A Helical Minibinder on an EAL Domain from Vibrio

The target was an EAL domain-containing protein from Vibrio; domains of this family are best known for breaking down the bacterial messenger cyclic di-GMP. The binder was a minibinder of 80 residues. Every structure and every binding outcome described here was computed, and none was measured at the bench.

Target sequence: MELKKQSDYEQYIRQDSLGEYYVVVNQYTFHSVYQPIFDKHQKMIGMEALLRIRGADGAYIRPDLFFTDSSIDTHFRLCVEFLSRAIHIRNFARHFAGSPIKLFLNVMPQTLLTLTNDMGFKDNGLLYKRLSELGMAPSDVVFEVVEEACGDTELLSQAVKLMRANGFLFAIDDFGSHHSDMPRVKQLCPDIIKIDRSYLLDYCSGDTLAIANAVELADQMNAKVVIEGVEENGQLSAMQALDLDYYQGFYLAKPNSIHHWTEQKAPAKVLH
Starting binder sequence: NDNVKEELTEEDKKEFEEYRKEFAKFLIKFLEKHGDSDDEDVREFFRKIVLLYIKWQDAVKNGYKKAARRFFEEFRKEVQ

Folding the sequences together gives this model.
């Protein structure tokens, strides 16, 4: 299975009755869903693309379990990541290309290295060409980097630097969880820091120093902040009192199809 | 049977940390020199090395010591 050119992807990509792209390979099907990200005024500024995986029997498979399952071939898992990113971009672009809405794409640190090679740093790469053909620019895309235990931060920093030189934006995901820490954030110099729900919960229970320190770090790095895991109105109000940049969580919006988010936009178009 | 989970000794952890450093050093140097290349042979070689690194990382994470050593030896052969 080789994914070197766009025609290699087409044999695995299908469209449903609504025109949404999905992937079929071996016994698996892969679909895109999107979770909106909002500013302090509850205006949508971006969407995080998330993967939905079903096996041969139609049973849901958690993406985190799929990508860490050692019984699944490493090269196949990498190919699935590339195919998934292709449908995430295509589905988003059909409806939101040319809008101010950013597309947030998850990437594993080690696969970012292959992405630097496939992007065509001189406008010849598959990813850059795909974005351009879909009416998108690198600056419309935010890559969310998730930490790996066996990773090398200096190597990751070099890959991020090359991608940023091509106009892409970067977010550090899960700040405040297992492996994210201040030295790593400073070395990576992200455009966005996504603060884990645990910091929100700490703040609401009276421990205000953790989130204050995270916000100060973001300011030092000239990075924007996204607070994750807003599940209740009281949590939203508490976080808004801190004047954070961006907000995400089920209270605001649950992940849904691109068609669903287009219909939210389409009712505004159809407003009588 | 390379995919048998085994307990990592302190010697194993030290060995694998040195392998990680060798992978990273090569990949950093390669990105600095060739990171903006559009030569297909250069890009294909880089892709091969990154795949070995990913396979090596997976093997170490899962305790597959024999597989980890094999992927590193393959890397060493490719870069000589």
């Amino acid at each position: 299975m080789e994914l070197k050119k766009q025609s290699d992807y087409e044999q695995y990509i299908r469209q449903d009755s609504l025109g949404e792209y999905y992937v079929v390979v071996n016994q698996y099907t892969f679909h895109s869903v999107y979770q909106p990200i909002f500013d302090k005024h509850q205006k949508m500024i971006g969407m995080e693309a998330l993967l939905r995986i079903r096996g041969a029997d139609g049973a849901y498979i958690r993406p985190d379990l799929f990508f860490t399952d050692s019984s699944i071939d490493t090269h196949f898992r990498l190919c699935v990541e590339f195919l998934s990113r292709a449908i995430h971009i295509r589905n988003f672009a059909r409806h939101f290309a040319g809008s101010p809405i950013k597309l947030f794409l998850n990437v594993m640190p080690q696969t970012l290295l292959t992405l630097t090679n496939d992007m065509g740093f001189k406008d010849n790469g598959l990813l850059y060409k795909r974005l351009s053909e879909l009416g998108m620019a690198p600056s419309d895309v935010v890559f969310e980097v998730v930490e790996e235990a066996c990773g090398d931060t200096e190597l990751l920093s070099q890959a991020v630097k090359l991608m940023r030189a091509n106009g892409f934006l970067f977010a550090i995901d899960d700040f405040g969880s297992h492996h994210s820490d201040m030295p790593r954030v400073k070395q990576l110099c992200p455009d966005i820091i996504k603060i884990d729900r645990s910091y929100l919960l700490d703040y609401c229970s009276g421990d205000t120093l953790a989130i204050a320190n995270a916000v100060e770090l973001a300011d030092q790095m000239n990075a924007k902040v996204v607070i994750e895991g807003v599940e209740e109105n009281g949590q939203l109000s508490a976080m808004q009192a801190l004047d954070l940049d961006y907000y995400q969580g089920f209270y605001l919006a649950k992940p849904n199809s691109i068609h669903h988010w287009t219909e939210q936009k389409a009712p505004a178009k159809v407003l009588h | 049977n390379d995919n048998v989970k085994e307990e990592l000794t302190e010697e194993d952890k030290k060995e694998f940390e040195e392998y990680r450093k060798e992978f990273a050093k090569f990949l950093i140097k390669f990105l600095e020199k060739h990171g903006d290349s559009d030569d297909e042979d250069v890009r294909e070689f880089f892709r091969k090395i990154v795949l070995l690194y990913i396979k090596w990382q997976d093997a170490v994470k899962n305790g597959y010591k024999k597989a980890a050593r094999r992927f590193f030896e393959e890397f060493r052969k490719e870069v000589q």

The starting design laid two helices against the target. From the first helix, the binder's Arg20 formed a salt bridge with the target's Asp152, while Leu27, Ile28 and Leu31 packed against Leu155, Glu154 and Leu162. From the second, Glu44 paired with the target's Lys4, Arg47 with Asp118, and Asp58 with Arg77. Between these charged pairs, Val50, Tyr53 and Ile54 covered a greasy patch that included the target's Leu78, Leu113 and Leu155. In the loop between the helices, Asp36 and Asp38 lay near the target's Lys122 and Asn124. Each mutant below was compared with the incumbent, the best design up to that point, which at the outset was this one.

One mutant carried three changes on the second helix: tryptophan in place of Val50, arginine in place of Lys55 and threonine in place of Gln57. In the incumbent, Val50 packed on the target's Leu113, Lys55 on Thr74, and the Gln57 side chain hydrogen-bonded to the backbone of Cys150. After these changes, the binder was predicted to bind more loosely, and the incumbent stayed. Trp50 reached Leu78, Leu113 and Thr114 and hydrogen-bonded to Thr114 and the backbone of Gln110, and Arg55 still packed on Thr74. Thr57, however, only grazed Gln110 and Cys150. Its shorter side chain may have cost more than the tryptophan gained, but the three changes were not separated.

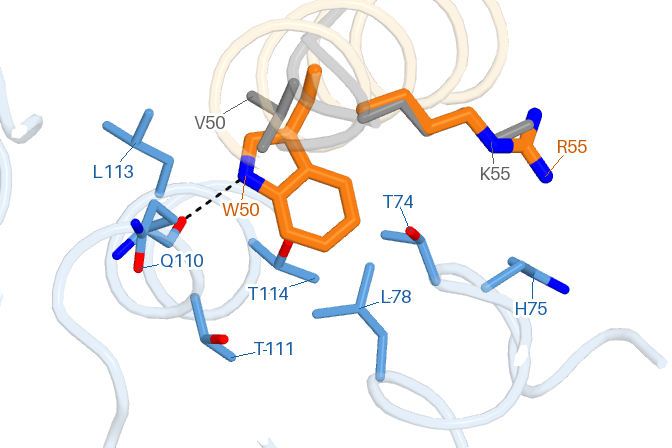
Close-up of tryptophan in place of Val50 and arginine in place of Lys55, with the old side chains gray, the new ones orange and the target's Thr74, His75, Leu78, Gln110, Thr111, Leu113 and Thr114 blue. Here and below, any dashes link polar atoms that lie close in one sampled model; some don't hold up in repeat predictions, and the text doesn't count them.

The next mutant put lysine in place of Leu31, glutamate in place of Asp38 and arginine in place of Glu44. Leu31 had packed on the target's Leu162, Asp38 had hydrogen-bonded to Asn124, and Glu44 had held its salt bridge with Lys4. The predicted change in binding was a decrease, so the incumbent was kept. The binder settled in a different pose, in which Lys31 had no lasting contact with the target, Glu38 came only near His41, and Arg44 hydrogen-bonded to Asn222. Two of the changes set a positive charge where the incumbent had offered a greasy or an acidic side chain, which may have unsettled the original placement. The shift cannot be assigned to any one of the three.

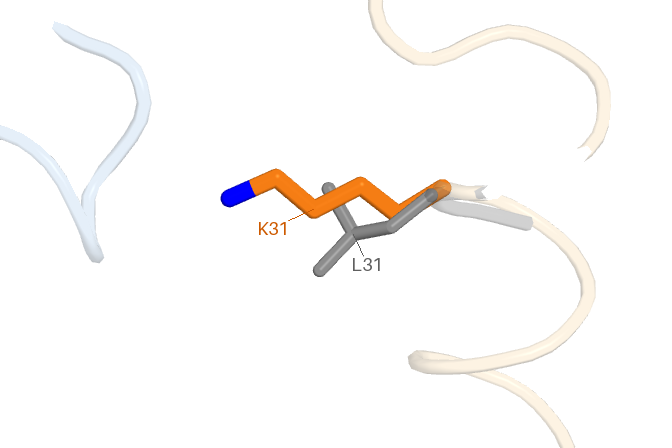
Close-up of lysine in place of Leu31, with the old binder laid onto the new pose and no target residue close enough to be drawn.

Another mutant combined lysine in place of Ile28, isoleucine in place of Phe46 and threonine in place of Tyr64. Ile28 had packed on the target's Glu154 and Leu155, Phe46 on Asn117, and Tyr64, in the loop after the second helix, had packed on and hydrogen-bonded to Ser70. As a result of these changes, much affinity toward the target was predicted to be lost, and the incumbent remained. Lys28 formed salt bridges with Asp152 and Glu154 and still packed on Glu154 and Leu155, and Ile46 still lay on Asn117. Thr64 had no lasting contact. The loss of the Ser70 contact may have contributed, but the new salt bridges pointed the other way, and the contacts do not account for so large a drop.

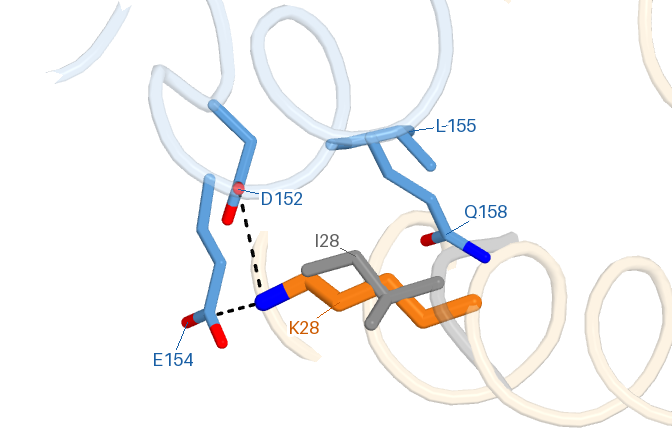
Close-up of lysine in place of Ile28, with the target's Asp152, Glu154, Leu155 and Gln158.

A single change followed on the second helix: serine in place of Arg47, whose salt bridge ran to the target's Asp118. This mutant was predicted to improve binding, and it became the new incumbent. Ser47 gave up the salt bridge and hydrogen-bonded to Asn117 instead, while the binder's Arg43 now packed on the target's Phe121 and Arg20 on Asp152. A small polar side chain probably suited this spot beside Asn117 better than a long charged one.

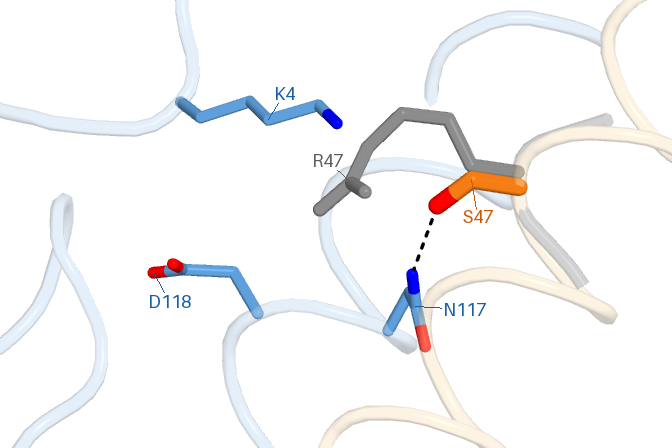
Close-up of serine in place of Arg47, with the target's Lys4, Asn117 and Asp118.

With Ser47 in place, the next mutant had aspartate in place of Glu44, the partner of the target's Lys4. After this change, the binder was predicted to bind as before, and the incumbent was retained. Asp44 kept the salt bridge with Lys4, which suggests that the negative charge mattered more than the length of the side chain.

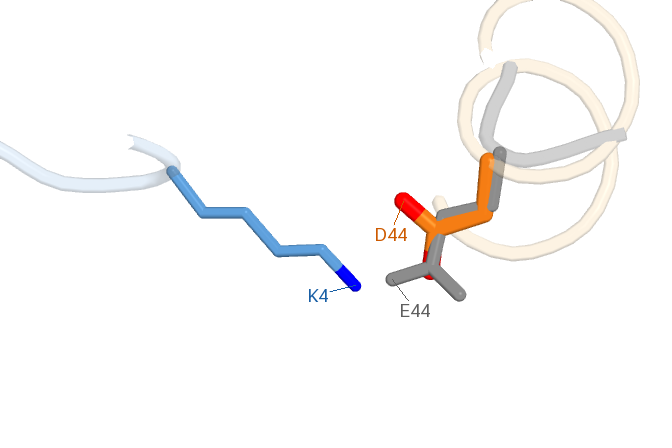
Close-up of aspartate in place of Glu44, with the target's Lys4.

A further mutant joined valine in place of Ile28, lysine in place of Glu44 and leucine in place of Phe46. The old residues packed on Glu154 and Leu155, bridged to Lys4 and packed on Asn117, respectively. The predicted change in binding was a decrease, and the incumbent stayed. Val28 held the contacts of Ile28, but Lys44 had no lasting contact and Leu46 only skimmed Thr116 and Asn117. The binder's Glu32 packed on and hydrogen-bonded to Gln158, yet it also came close to Glu154, which carries the same charge. The likeliest reason was the positive charge now facing Lys4, though this mutant alone could not show it.

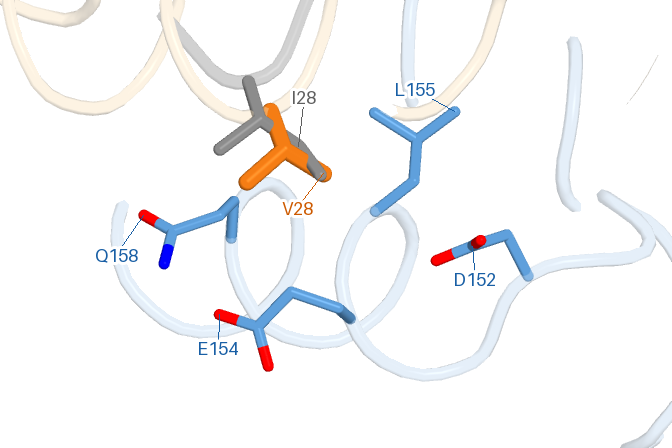
Close-up of valine in place of Ile28, with the target's Asp152, Glu154, Leu155 and Gln158.

Proline in place of Asp58 was tried alone. Asp58, on the second helix, had hydrogen-bonded to the target's Thr74 and formed a salt bridge with Arg77. As a result of this change, affinity was predicted to fall sharply, and the incumbent was kept. Pro58 made no lasting contact, and the binder's Leu51 no longer packed on His75. Proline has no charge to offer Arg77, which probably explains at least part of the loss.

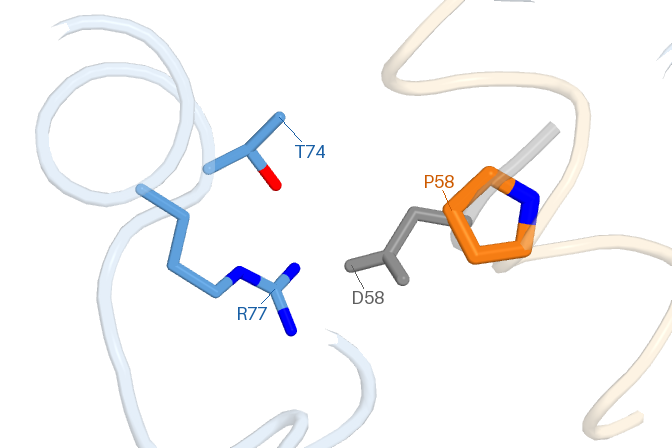
Close-up of proline in place of Asp58, with the target's Thr74 and Arg77.

The next mutant had phenylalanine in place of Leu31. In the incumbent, Leu31 lay lightly among the target's Leu113, Thr116, Leu155, Gln158, Ala159 and Leu162. The change was predicted to weaken binding, and the incumbent stood. Phe31 actually packed more firmly, on Leu113, Leu155 and Leu162, so the contacts do not explain the result. The larger ring may have been too bulky for the space.

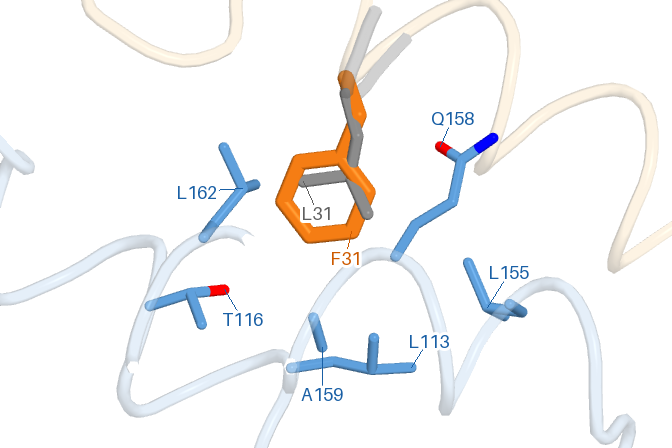
Close-up of phenylalanine in place of Leu31, with the target's Leu113, Thr116, Leu155, Gln158, Ala159 and Leu162.

Three changes then came together: leucine in place of Gln57, tyrosine in place of Asp58 and threonine in place of Tyr64. Their predecessors had bonded to the backbone of Cys150, to Thr74 and Arg77, and to Ser70. After these changes, the binder was predicted to bind more loosely, and the incumbent remained. Leu57 packed on Gln110, and Tyr58 packed on Thr74 and Gln110 and hydrogen-bonded to the latter, while Thr64 had no lasting contact. The new packing did not replace the charge that had faced Arg77, a plausible reason for the loss, although the three changes were not tested apart.

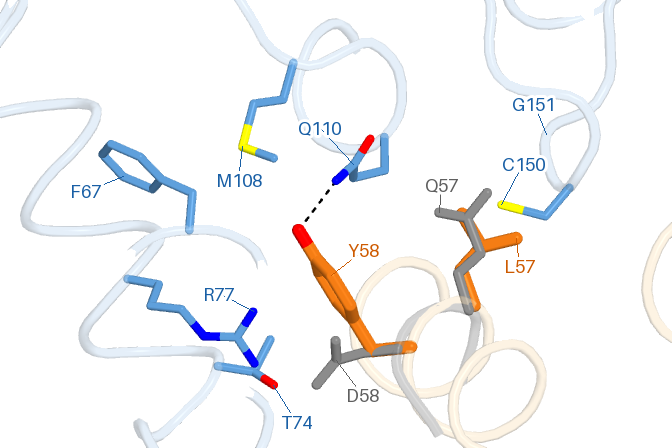
Close-up of tyrosine in place of Asp58 and leucine in place of Gln57, with the target's Phe67, Thr74, Arg77, Met108, Gln110, Cys150 and Gly151.

Arginine in place of Asp38 reversed a charge in the loop between the helices. Asp38 had only brushed the target's Gly120 and Phe121. The predicted change in binding was none, and the incumbent was retained. Arg38 touched Lys122 and Asn124 just as lightly, so this position probably carried little of the interface.

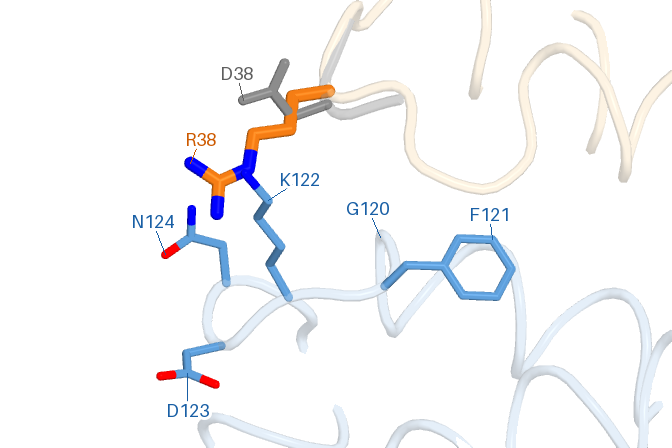
Close-up of arginine in place of Asp38, with the target's Gly120, Phe121, Lys122, Asp123 and Asn124.

On the first helix, the next mutant had tyrosine in place of Leu27, which had packed on the target's Leu155. As a result of this change, a large loss of affinity was predicted, and the incumbent stayed. Tyr27 packed on Leu113 and Leu155 and hydrogen-bonded to Thr116, but the binder's Ala24 lost its contact with Asp152, Ile28 its packing on Leu155, and Arg43 its backbone hydrogen bond to Asn117. The bulkier side chain probably disturbed its neighbours more than its own contacts repaid.

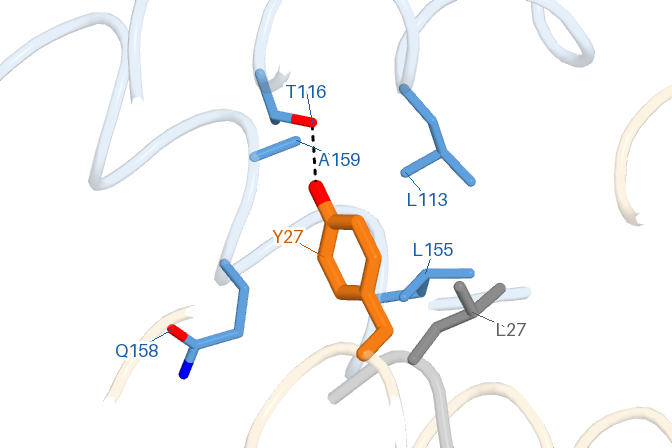
Close-up of tyrosine in place of Leu27, with the target's Leu113, Thr116, Leu155, Gln158 and Ala159.

Asp38 was changed again, this time to asparagine, which is neutral but similar in size. The old residue's contacts were the same slight ones with Gly120 and Phe121. This change was predicted to leave binding as it was, and the incumbent was kept. Asn38 packed on the target's Asn124, while Arg20 no longer packed on Asp152. Neither shift appeared to matter much.

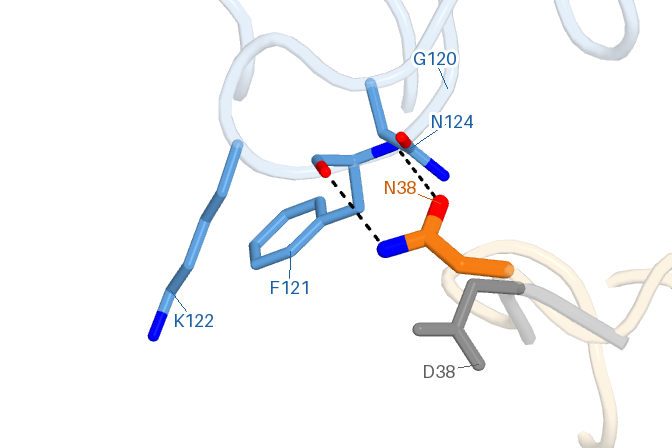
Close-up of asparagine in place of Asp38, with the target's Gly120, Phe121, Lys122 and Asn124.

Lysine in place of Glu44 was next tested by itself, against the incumbent's salt bridge with Lys4. After this change, the binder was predicted to bind more loosely, and the incumbent stood. Lys44 only grazed Lys4, and Arg43 no longer packed on Phe121. Two positive charges facing each other would be expected to repel, which fits the loss.

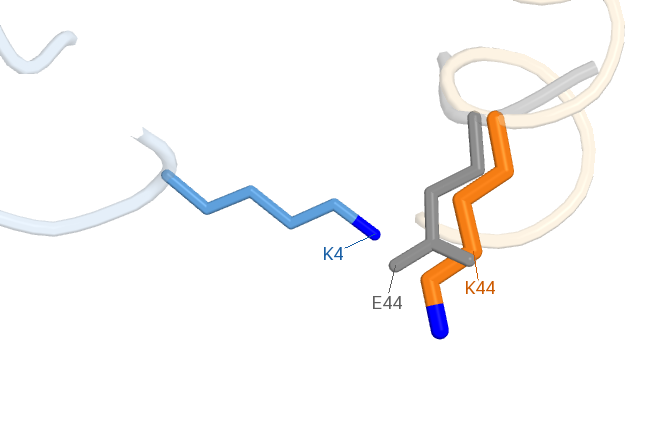
Close-up of lysine in place of Glu44, with the target's Lys4.

Another mutant changed the end of the first helix and the loop after it: glutamine in place of Glu32, alanine in place of Gly35 and glycine in place of Asp36. All three old residues touched the target only lightly, Glu32 at Gln158, Gly35 at Thr116 and Gly120, and Asp36 at Gly120 and Lys122. The predicted change in binding was an increase, and this mutant became the incumbent. Gln32 packed on Gln158, while Ala35 and Gly36 still made only light contacts. Elsewhere, the side chains of the binder's Arg20 and Tyr53 hydrogen-bonded to the backbone of Gly151 and Cys150. Removing the negative charge of Glu32 near the target's Glu154 may have helped, but the three changes were not separated.

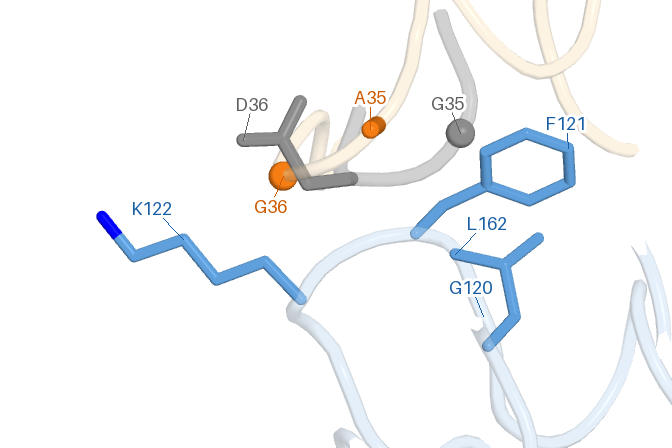
Close-up of alanine in place of Gly35 and glycine in place of Asp36, with the target's Gly120, Phe121, Lys122 and Leu162.

That mutant was the best design of the series. It differed from the start by glutamine at 32, alanine at 35, glycine at 36 and serine at 47, and it was predicted to bind better than the starting design.

Best binder sequence: NDNVKEELTEEDKKEFEEYRKEFAKFLIKFLQKHAGSDDEDVREFFSKIVLLYIKWQDAVKNGYKKAARRFFEEFRKEVQ

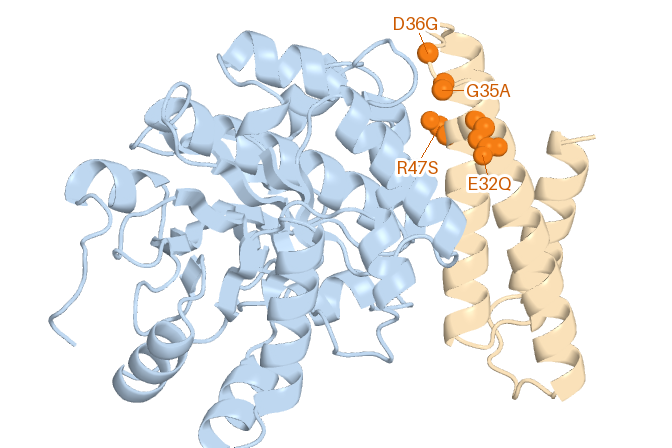
The whole final complex, with the target pale blue, the binder pale orange and the side chains that differ from the start shown as orange spheres.

Taken together, the predictions favor a binder that answers this target's charges and keeps its greasy contacts modest in size. Position 58 should carry an acid for the target's Arg77: proline alone was costly, and tyrosine fared poorly in company. Position 44 also calls for an acid, facing Lys4; aspartate served as well as glutamate, whereas lysine weakened predicted binding even by itself. On the first helix, leucine is favored at 27 and 31, against the patch around Leu155 and Leu162, and larger aromatic rings there are best avoided, even when they appear to make more contacts. At position 47, beside Asn117, a small polar serine is preferred to arginine, despite the salt bridge that arginine made. Position 38 tolerated either arginine or asparagine and is a poor place to seek gains. Glutamine, alanine and glycine at 32, 35 and 36 are favored as a set, with their separate shares unknown. Replacements at 28, 46, 50, 55, 57 and 64 were tried only in groups that lost predicted affinity, so keeping the original residues there is the cautious choice, not a proven need.